Nanobody design against a bacterial response regulator receiver domain

The target is a bacterial protein containing a response regulator receiver domain, a fold known from two-component signaling. The sequence used here may be only one domain of it: MANKLPLIAVVDDEEAICRALKRLIVASHLDVATFPSGQAFLDSLQATRPDCLVLDLHMPGLSGLDVLRALTDAGQRIPAIIITGRDEPASRALCLAAGALAYLPKPLDQAKLLRTIGEAVSDVSGHVE

The binder is a 124-residue nanobody, which starts as: EVQLLESGGGEVQPGGSLRLSCAASGFTLKYYFMSWYRQAPGKQREWVSIISDRGKTVYAESVKGRFTISRDNAKNTLYLQMSSLRAEDTAVYYCARIDLLTGPDSDDGVRYYWGQGTLVTVKP

Predicted complex (target, then binder):
């Protein structure tokens, strides 16, 4: 039986960002699910668990930081890559202290994002050199 | 009312040590991300260190290995233990609580609650 592709969750309240990241991730031979809010993503965990999370920091309702806290409180060990259009040293420090794997400012460097996703899923899946 | 009161600043010789304290009132310190910043004369305020509500610590590269952030939840107090002090560490040091703000417009960012600061002077 062939192994499933790693599933990447993308959480961003901007629809255009979700569409762009979905195209990029699919083109890189990864599965992707997009979510327009932190709550929609957290609700989805009852049915599906991603191998890596790409998570916008500033969203209405639950922020990316709130989502990281919720995952930690639930004991979920999903590698999370924070993305943000408002890059500040305090924001990076907050996210890393909350347990994020990485913090990437927008506009995203596509190569760096894909490399970071690959590192996140390789630590779990054990493939690709 | 959120209030932060720093203490422990003073003059010190190069290579010396100081411990800064930040007494918090109006909130329970352990439930928040708490940080230290510093501002040298004529410079922008810069981040020094942060401790998360789970106790994870992160440091600016310039202070890593020399400074330690910690807290005493029973005293509702944040600390910065400074060692191997250098002339470039001379600054007013500020305790801060940092909250992430989110919204639908360009006002996204962080909200800071600042103390009044305490002066650390490393003699030439």
């Amino acid at each position: 039986m062939a192994n499933k592709l790693p599933l990447i969750a993308v959480v961003d309240d901007e629809e255009a960002i979700c569409r762009a990241l979905k195209r990029l991730i699919v083109a890189s031979h990864l599965d992707v699910a997009t979510f327009p809010s932190g709550q929609a993503f957290l609700d989805s965990l009852q049915a599906t668990r991603p191998d890596c999370l790409v998570l916008d920091l500033h969203m209405p309702g639950l922020s990316g930081l709130d989502v990281l806290r919720a995952l930690t409180d639930a004991g979920q060990r999903i590698p999370a890559i924070i993305i943000t259009g408002r890059d500040e040293p305090a924001s990076r420090a907050l996210c890393l202290a909350a347990g994020a794997l990485a913090y990437l400012p927008k506009p995203l460097d596509q190569a760096k994002l894909l490399r970071t996703i690959g590192e996140a899923v390789s630590d779990v899946s054990g493939h690709v050199e | 009312e959120v209030q932060l009161l720093e203490s422990g600043g003073g003059e010190v010789q190069p290579g010396g040590s100081l411990r800064l304290s930040c007494a918090a009132s109006g909130f329970t310190l352990k439930y928040y991300f708490m940080s230290w910043y510093r501002q040298a004369p004529g410079k922008q305020r810069e981040w020094v260190s942060i401790i998360s509500d789970r106790g994870k610590t992160v440091y600016a590269e310039s202070v890593k290995g020399r400074f330690t952030i910690s807290r005493d939840n029973a005293k509702n107090t944040l600390y910065l233990q400074m060692s191997s002090l250098r002339a470039e560490d001379t600054a007013v040091y500020y305790c801060a609580r940092i909250d992430l703000l989110t919204g639908p417009d360009s006002d996204d960012g962080v909200r800071y609650y600042w103390g009044q600061g305490t002066l650390v002077t490393v003699k030439p």

Residues are numbered sequentially along each chain, not by an antibody scheme. The site on the target includes a helix with a nonpolar face (A90, A93, L94, A97, A98), a second helix carrying L65, R69 and D73, and loops containing L57 to S63, R86 and E88. Every structure and effect here comes from a prediction model and its scoring of the interface, with no experimental confirmation.

In the starting design, binder F33, W47, I50, S52 and V58 cover the nonpolar helix, joined by I98, V110 and Y112 from CDR3, the longest binding loop. Binder D53 and R54 form salt bridges with target R69 and D73, while the middle of CDR3 reaches the target's loops. Every change below is in the binder, and each mutant is made from and compared with the best design so far.

The first mutant combines I50->F and R54->F in CDR2 with T102->S in CDR3, and it scores far below the starting design. Originally, I50 rests against target A93 and L94, R54 pairs with target D73, and T102 meets target S63. The mutant cannot be placed reliably on the target. Crowding at the helix and the removal of a charge pair are both plausible causes, but the three changes cannot be separated.

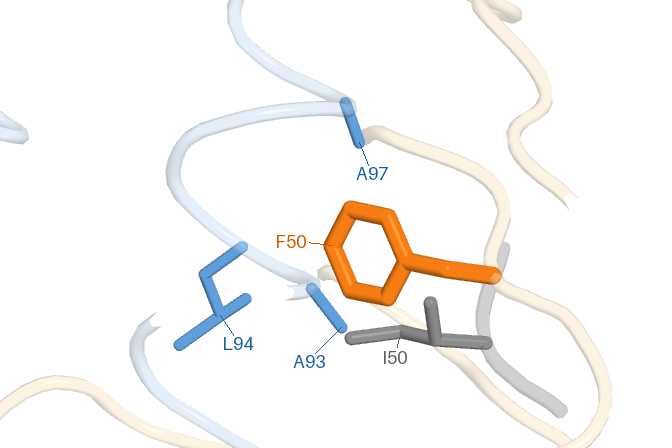
The I50->F change, with the old side chain in gray, the new one in orange, and target A93, L94 and A97 in blue. In every panel, a dashed line is a polar contact in that particular model; the description keeps to bonds found in a majority of the models.

V110->Y, alone in CDR3, is computed to be unfavorable. The valine lies against target A90, and the tyrosine mutant has no dependable binding position. The larger ring may be hard to accommodate with the loop as it stands, though there are no new contacts to confirm this.

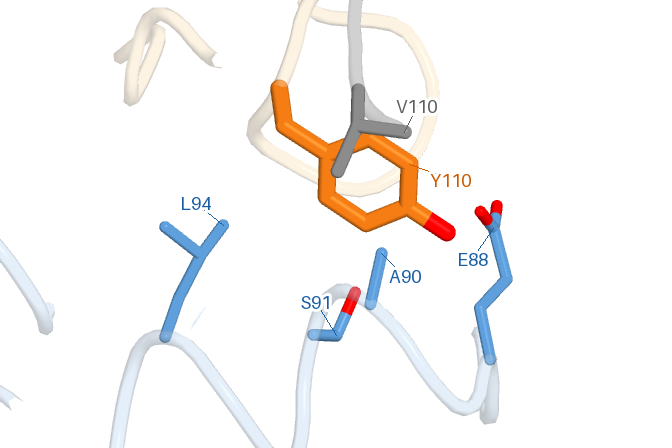
V110->Y laid onto the earlier design's pose, near target E88, A90, S91 and L94.

With K30->R in CDR1, the mutant ranks lower than the starting design. K30 has no consistent contact with the target and arginine keeps its charge, yet the docking becomes uncertain. The contacts do not explain this result.

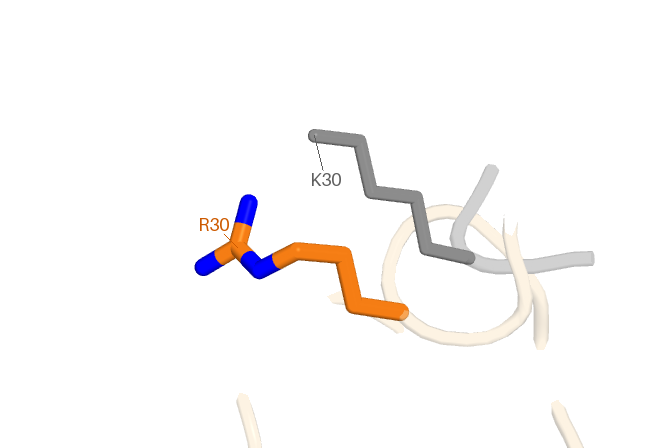
K30->R, with no target residue close enough to be drawn.

The next mutant carries T102->S, G109->I and V110->Y, all in CDR3, and scores above the starting design. G109 only grazes target H58 and E88, whereas I109 settles against target L57, H58 and L65. Y110 keeps the valine's contact with target A90, adds S91 and L94, and hydrogen bonds to E88 and S91. S102 trades the threonine's contact with target S63 for a faint touch on G61 and D66. Elsewhere, binder K56 reaches target G99, binder D107 gains a backbone hydrogen bond to target R86, binder L100 shifts from target L65 to R69, and binder I98 leaves target A90.

Since V110->Y is unfavorable alone, context matters. One reading is that isoleucine anchors the loop on a nonpolar patch and lets the tyrosine use both its ring and its hydroxyl. All three changes are carried forward in the best design so far.

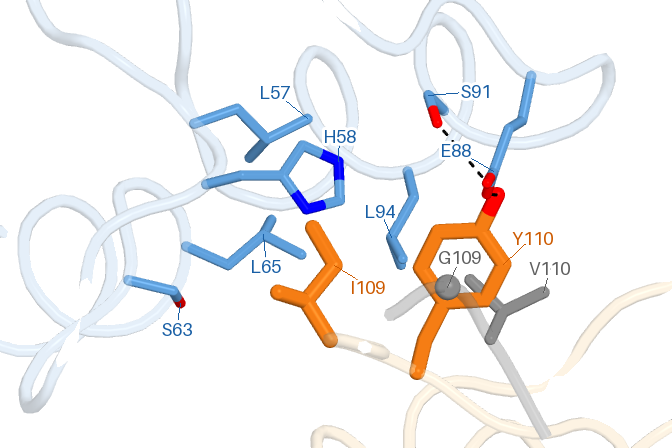
V110->Y and G109->I, with the old binder laid onto the new pose, beside target L57, H58, L65, E88, S91 and L94.

I109->P is predicted to be very damaging. Isoleucine contacts target L57, H58 and L65, while the proline mutant finds no convincing placement. Proline has a shorter reach and restricts the backbone, and either could disturb this part of CDR3.

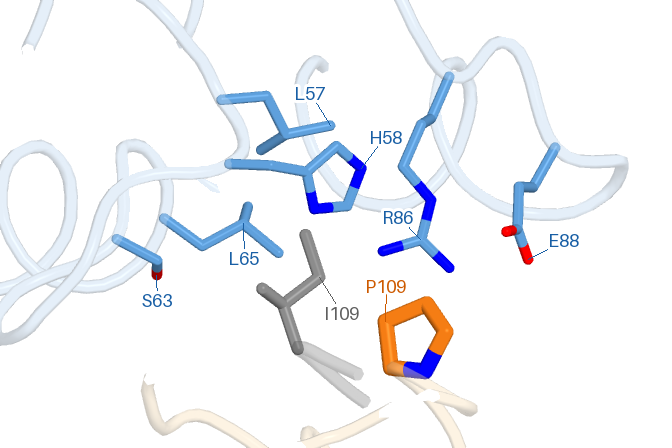
I109->P beside target L57, H58, S63, L65, R86 and E88.

Together, I98->V and L100->I in CDR3 are computed to be favorable. The smaller V98 keeps the contact with target L94. At binder position 100, leucine touches target R69 and L94, whereas isoleucine touches L65 and R69. Binder R54 also gains a contact with target T72. Both changes keep the side chain nonpolar while altering its shape, which suggests a better fit across the two helices, although neither can be credited alone. Both join the best design so far.

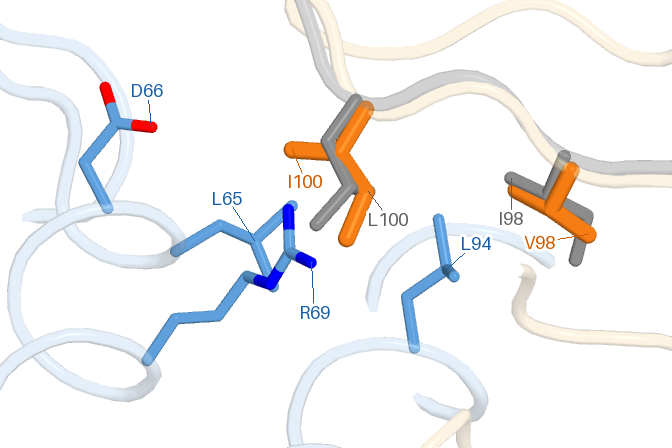
L100->I and I98->V with target L65, D66, R69 and L94.

A mutant with F33->E in CDR1 and I50->G in CDR2 ranks far lower. F33 covers target L94, A97 and A98, and I50 covers target A93, L94 and A97. After the changes, no reliable complex is predicted. These target side chains offer a glutamate no polar partner, and glycine has no side chain to cover them, so the pair probably dismantles the nonpolar center of the interface.

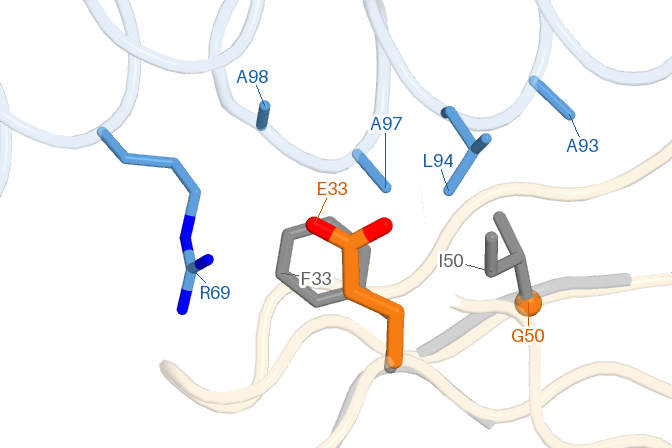
F33->E and I50->G laid onto the earlier design's pose, with target R69, A93, L94, A97 and A98.

I109->H scores far below the best design so far. The histidine stays against target H58 and even hydrogen bonds to it, but loses the isoleucine's contacts with L57 and L65. Binder I100 also leaves target R69, and binder Y110 loses its hydrogen bond to target E88 and its contact with A90. A new polar bond apparently cannot make up for lost packing and unsettled neighbors.

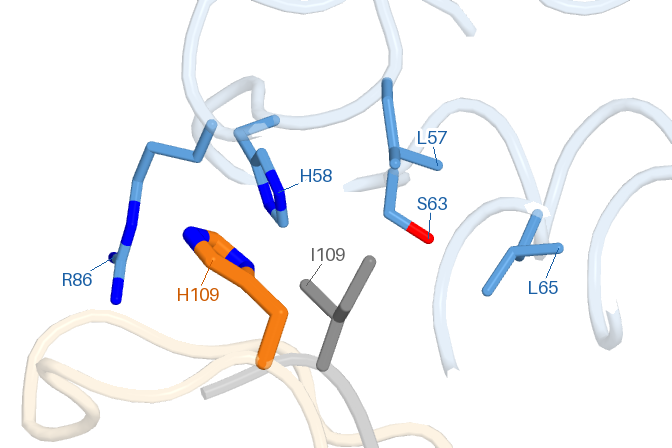
I109->H among target L57, H58, S63, L65 and R86.

Combining S52->F in CDR2 with P104->N and I109->V in CDR3 is computed to be strongly unfavorable. Beforehand, S52 sits against target A97, P104 skims target G61, and I109 contacts target L57, H58 and L65. The mutant's position is unresolved. Phenylalanine may crowd the helix, asparagine may loosen the loop, or valine may fall short of the leucines.

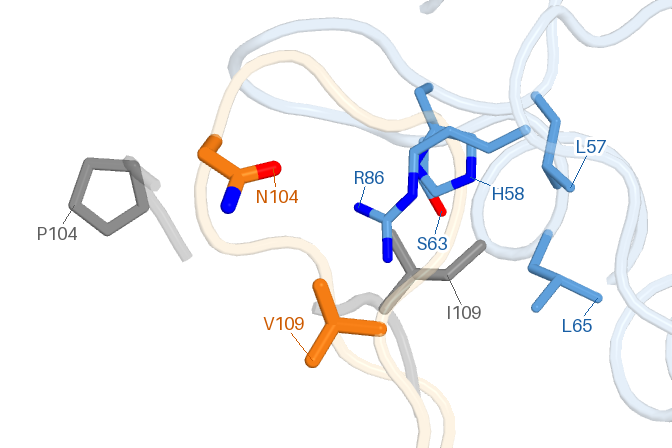
I109->V and P104->N laid onto the earlier design's pose, with target L57, H58, S63, L65 and R86.

The pair I109->P and Y110->F ranks much lower and gives no trustworthy complex. Phenylalanine lacks the hydroxyl that lets Y110 hydrogen bond near target E88 and S91. However, proline in place of I109 is already very damaging in an earlier design, so this mutant says little about the value of that hydroxyl.

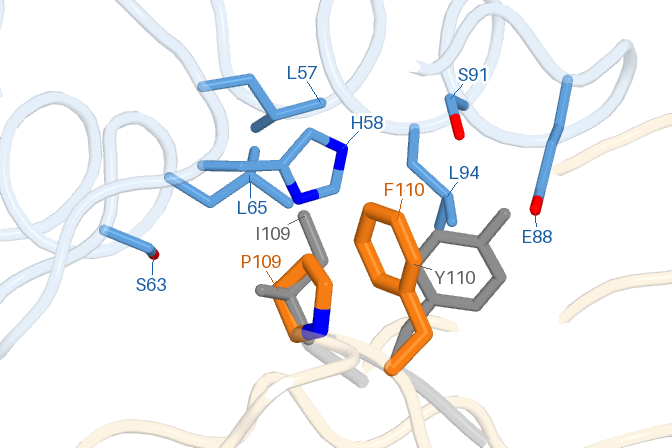
Y110->F and I109->P with target L57, H58, L65, E88, S91 and L94.

D105->E with I109->P, both in CDR3, is predicted to be highly damaging. Binder position 105 has no stable target contact with either acid. Here the proline does lie against target L57, H58 and L65, just as isoleucine does, so the contacts do not account for the drop.

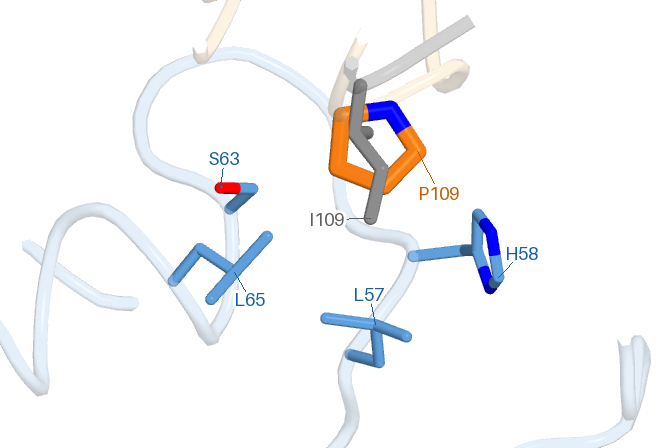
I109->P against target L57, H58, S63 and L65.

When V98->E and Y110->I are made together, the mutant scores far below the best design so far. V98 and Y110 both contact target L94, and Y110 also hydrogen bonds to target E88 and S91. No clear binding mode remains. A charge beside a leucine and the loss of the tyrosine's ring and hydroxyl could each contribute.

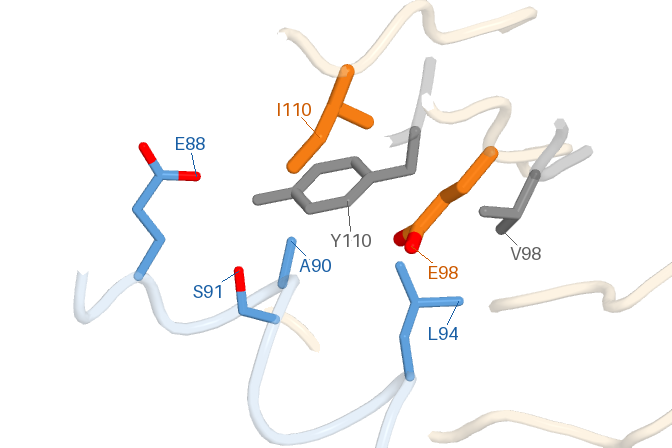
Y110->I and V98->E laid onto the earlier design's pose, near target E88, A90, S91 and L94.

K56->L in CDR2 is computed to be very unfavorable. The lysine lies along target A97 and G99, at the end of the helix, and the leucine mutant cannot be docked with confidence. This edge of the site may suit a flexible chain with a charged tip that can stay in water better than a branched, nonpolar one.

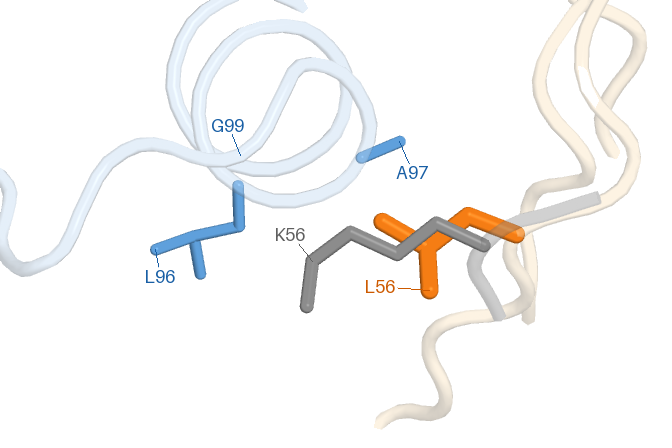
K56->L next to target L96, A97 and G99.

I109->P alone, now in the design containing V98 and I100, ranks far lower. Proline keeps the contacts with target L57, H58 and L65. Binder F33 gains target R69, and binder G103 forms a backbone hydrogen bond with target G61, but binder R54, I100 and Y110 lose target T72, L65 and A90, respectively. The proline seems to shift how the binder sits. It is also enough to cause a large drop without Y110->F or D105->E.

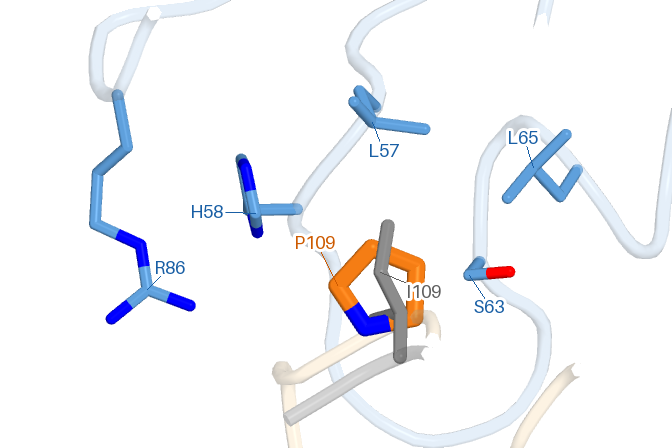
I109->P with target L57, H58, S63, L65 and R86.

Making I50->F in CDR2 along with I109->S in CDR3 is predicted to be severely damaging. I50 covers target A93, L94 and A97, I109 covers target L57, H58 and L65, and the mutant has no settled placement. Phenylalanine may be too bulky for the first patch and serine too small and polar for the second, but neither change is tested alone.

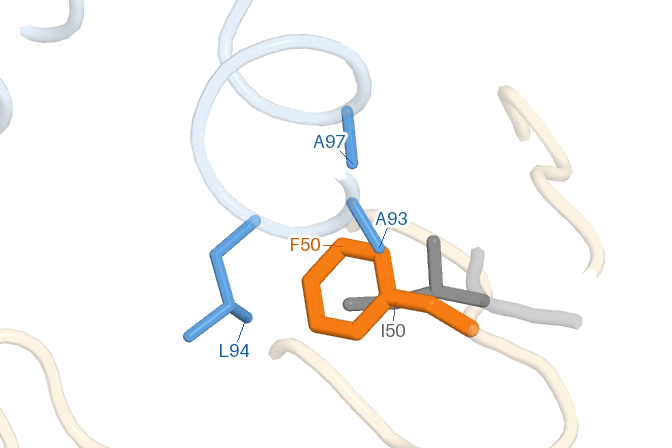
I50->F facing target A93, L94 and A97.

The K56->M mutant scores far below the best design so far. The lysine's contacts with target A97 and G99 again give way to an uncertain complex. Methionine is flexible and unbranched, so branching alone cannot explain both results at this position. Leucine and methionine each remove the positive charge, which may be what matters, although the contacts show no salt bridge for K56.

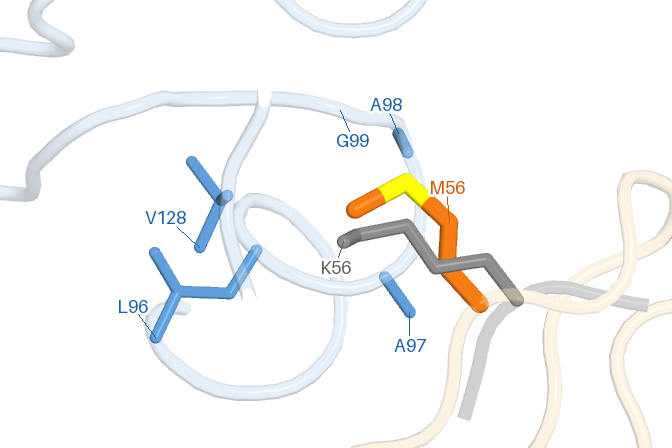
K56->M near target L96, A97, A98, G99 and V128.

S52->Y in CDR2 plus D108->Y in CDR3 is computed to be strongly unfavorable. S52 contacts target A97, D108 only brushes target R86, and the mutant is not placed reliably. Both mutants with an aromatic ring at binder position 52 fare poorly, which hints at limited room over the helix, but each carries other changes.

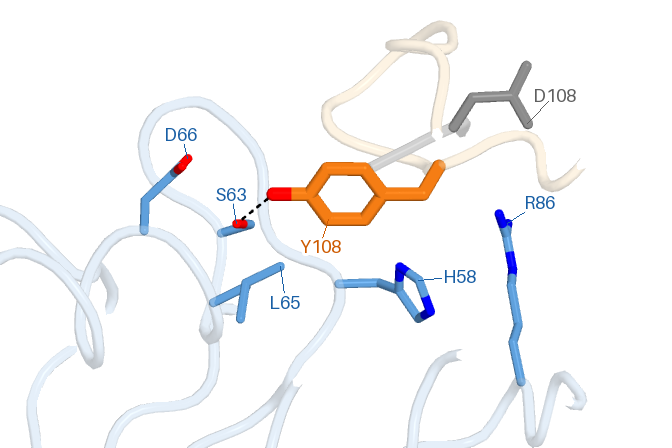
D108->Y with target H58, S63, L65, D66 and R86.

D108->N on its own ranks higher than the best design so far. The aspartate has only a marginal contact with target R86, and the asparagine has no persistent target contact. The gains appear elsewhere: binder F33 reaches target R69, binder G103 forms a backbone-to-backbone hydrogen bond with target G61, and binder S106 meets target M59. Removing a charge from a loop that also holds D105 and D107 may ease repulsion within it and help it settle on the target. The change is kept.

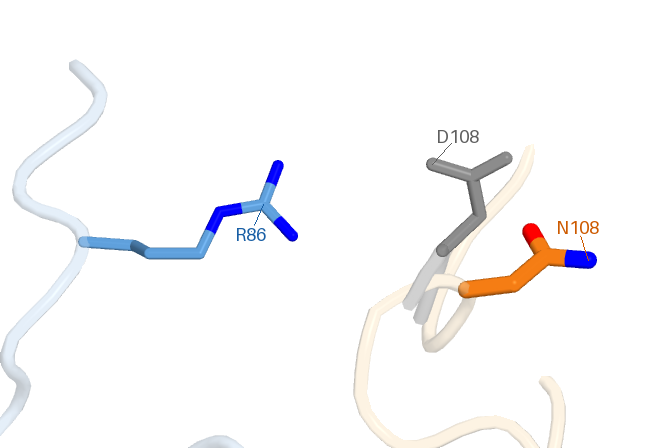
D108->N beside target R86.

This mutant is the best design overall. It carries I98->V, L100->I, T102->S, D108->N, G109->I and V110->Y, all in CDR3, ranks far higher than the starting design, and has a confidently predicted interface. Its sequence is: EVQLLESGGGEVQPGGSLRLSCAASGFTLKYYFMSWYRQAPGKQREWVSIISDRGKTVYAESVKGRFTISRDNAKNTLYLQMSSLRAEDTAVYYCARVDILSGPDSDNIYRYYWGQGTLVTVKP

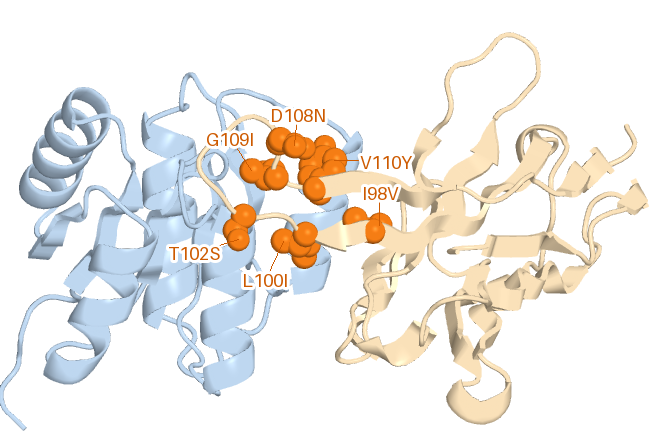
The whole final complex, with the target in pale blue, the binder in pale orange, and side chains that differ from the start as orange spheres.

Against this target, the predictions favor nonpolar cover for the helix running from A90 to A98. Binder F33, W47, I50, V58, V98 and Y112 supply it, with a small serine at position 52. Charged binder residues line the edge: D53 pairs with target R69, R54 with target D73 and D107 with target R86, while K56 lies at the end of the helix.

In CDR3, the predictions favor isoleucine at 109 against target L57, H58 and L65, and in its company a tyrosine at 110 that lies on the helix and hydrogen bonds to target E88 and S91. They also favor a branched nonpolar residue at binder position 100, near target L65 and R69, and neutral asparagine over aspartate at 108, in a loop that makes backbone hydrogen bonds to target H58 and G61.

The clearest things to avoid in the binder, judging from single changes, are proline or histidine at 109 and leucine or methionine at 56. Less certainly, because the evidence comes from combined changes, the predictions also disfavor acids at 33 and 98, glycine at 50, and aromatic rings at 50, 52 and 54.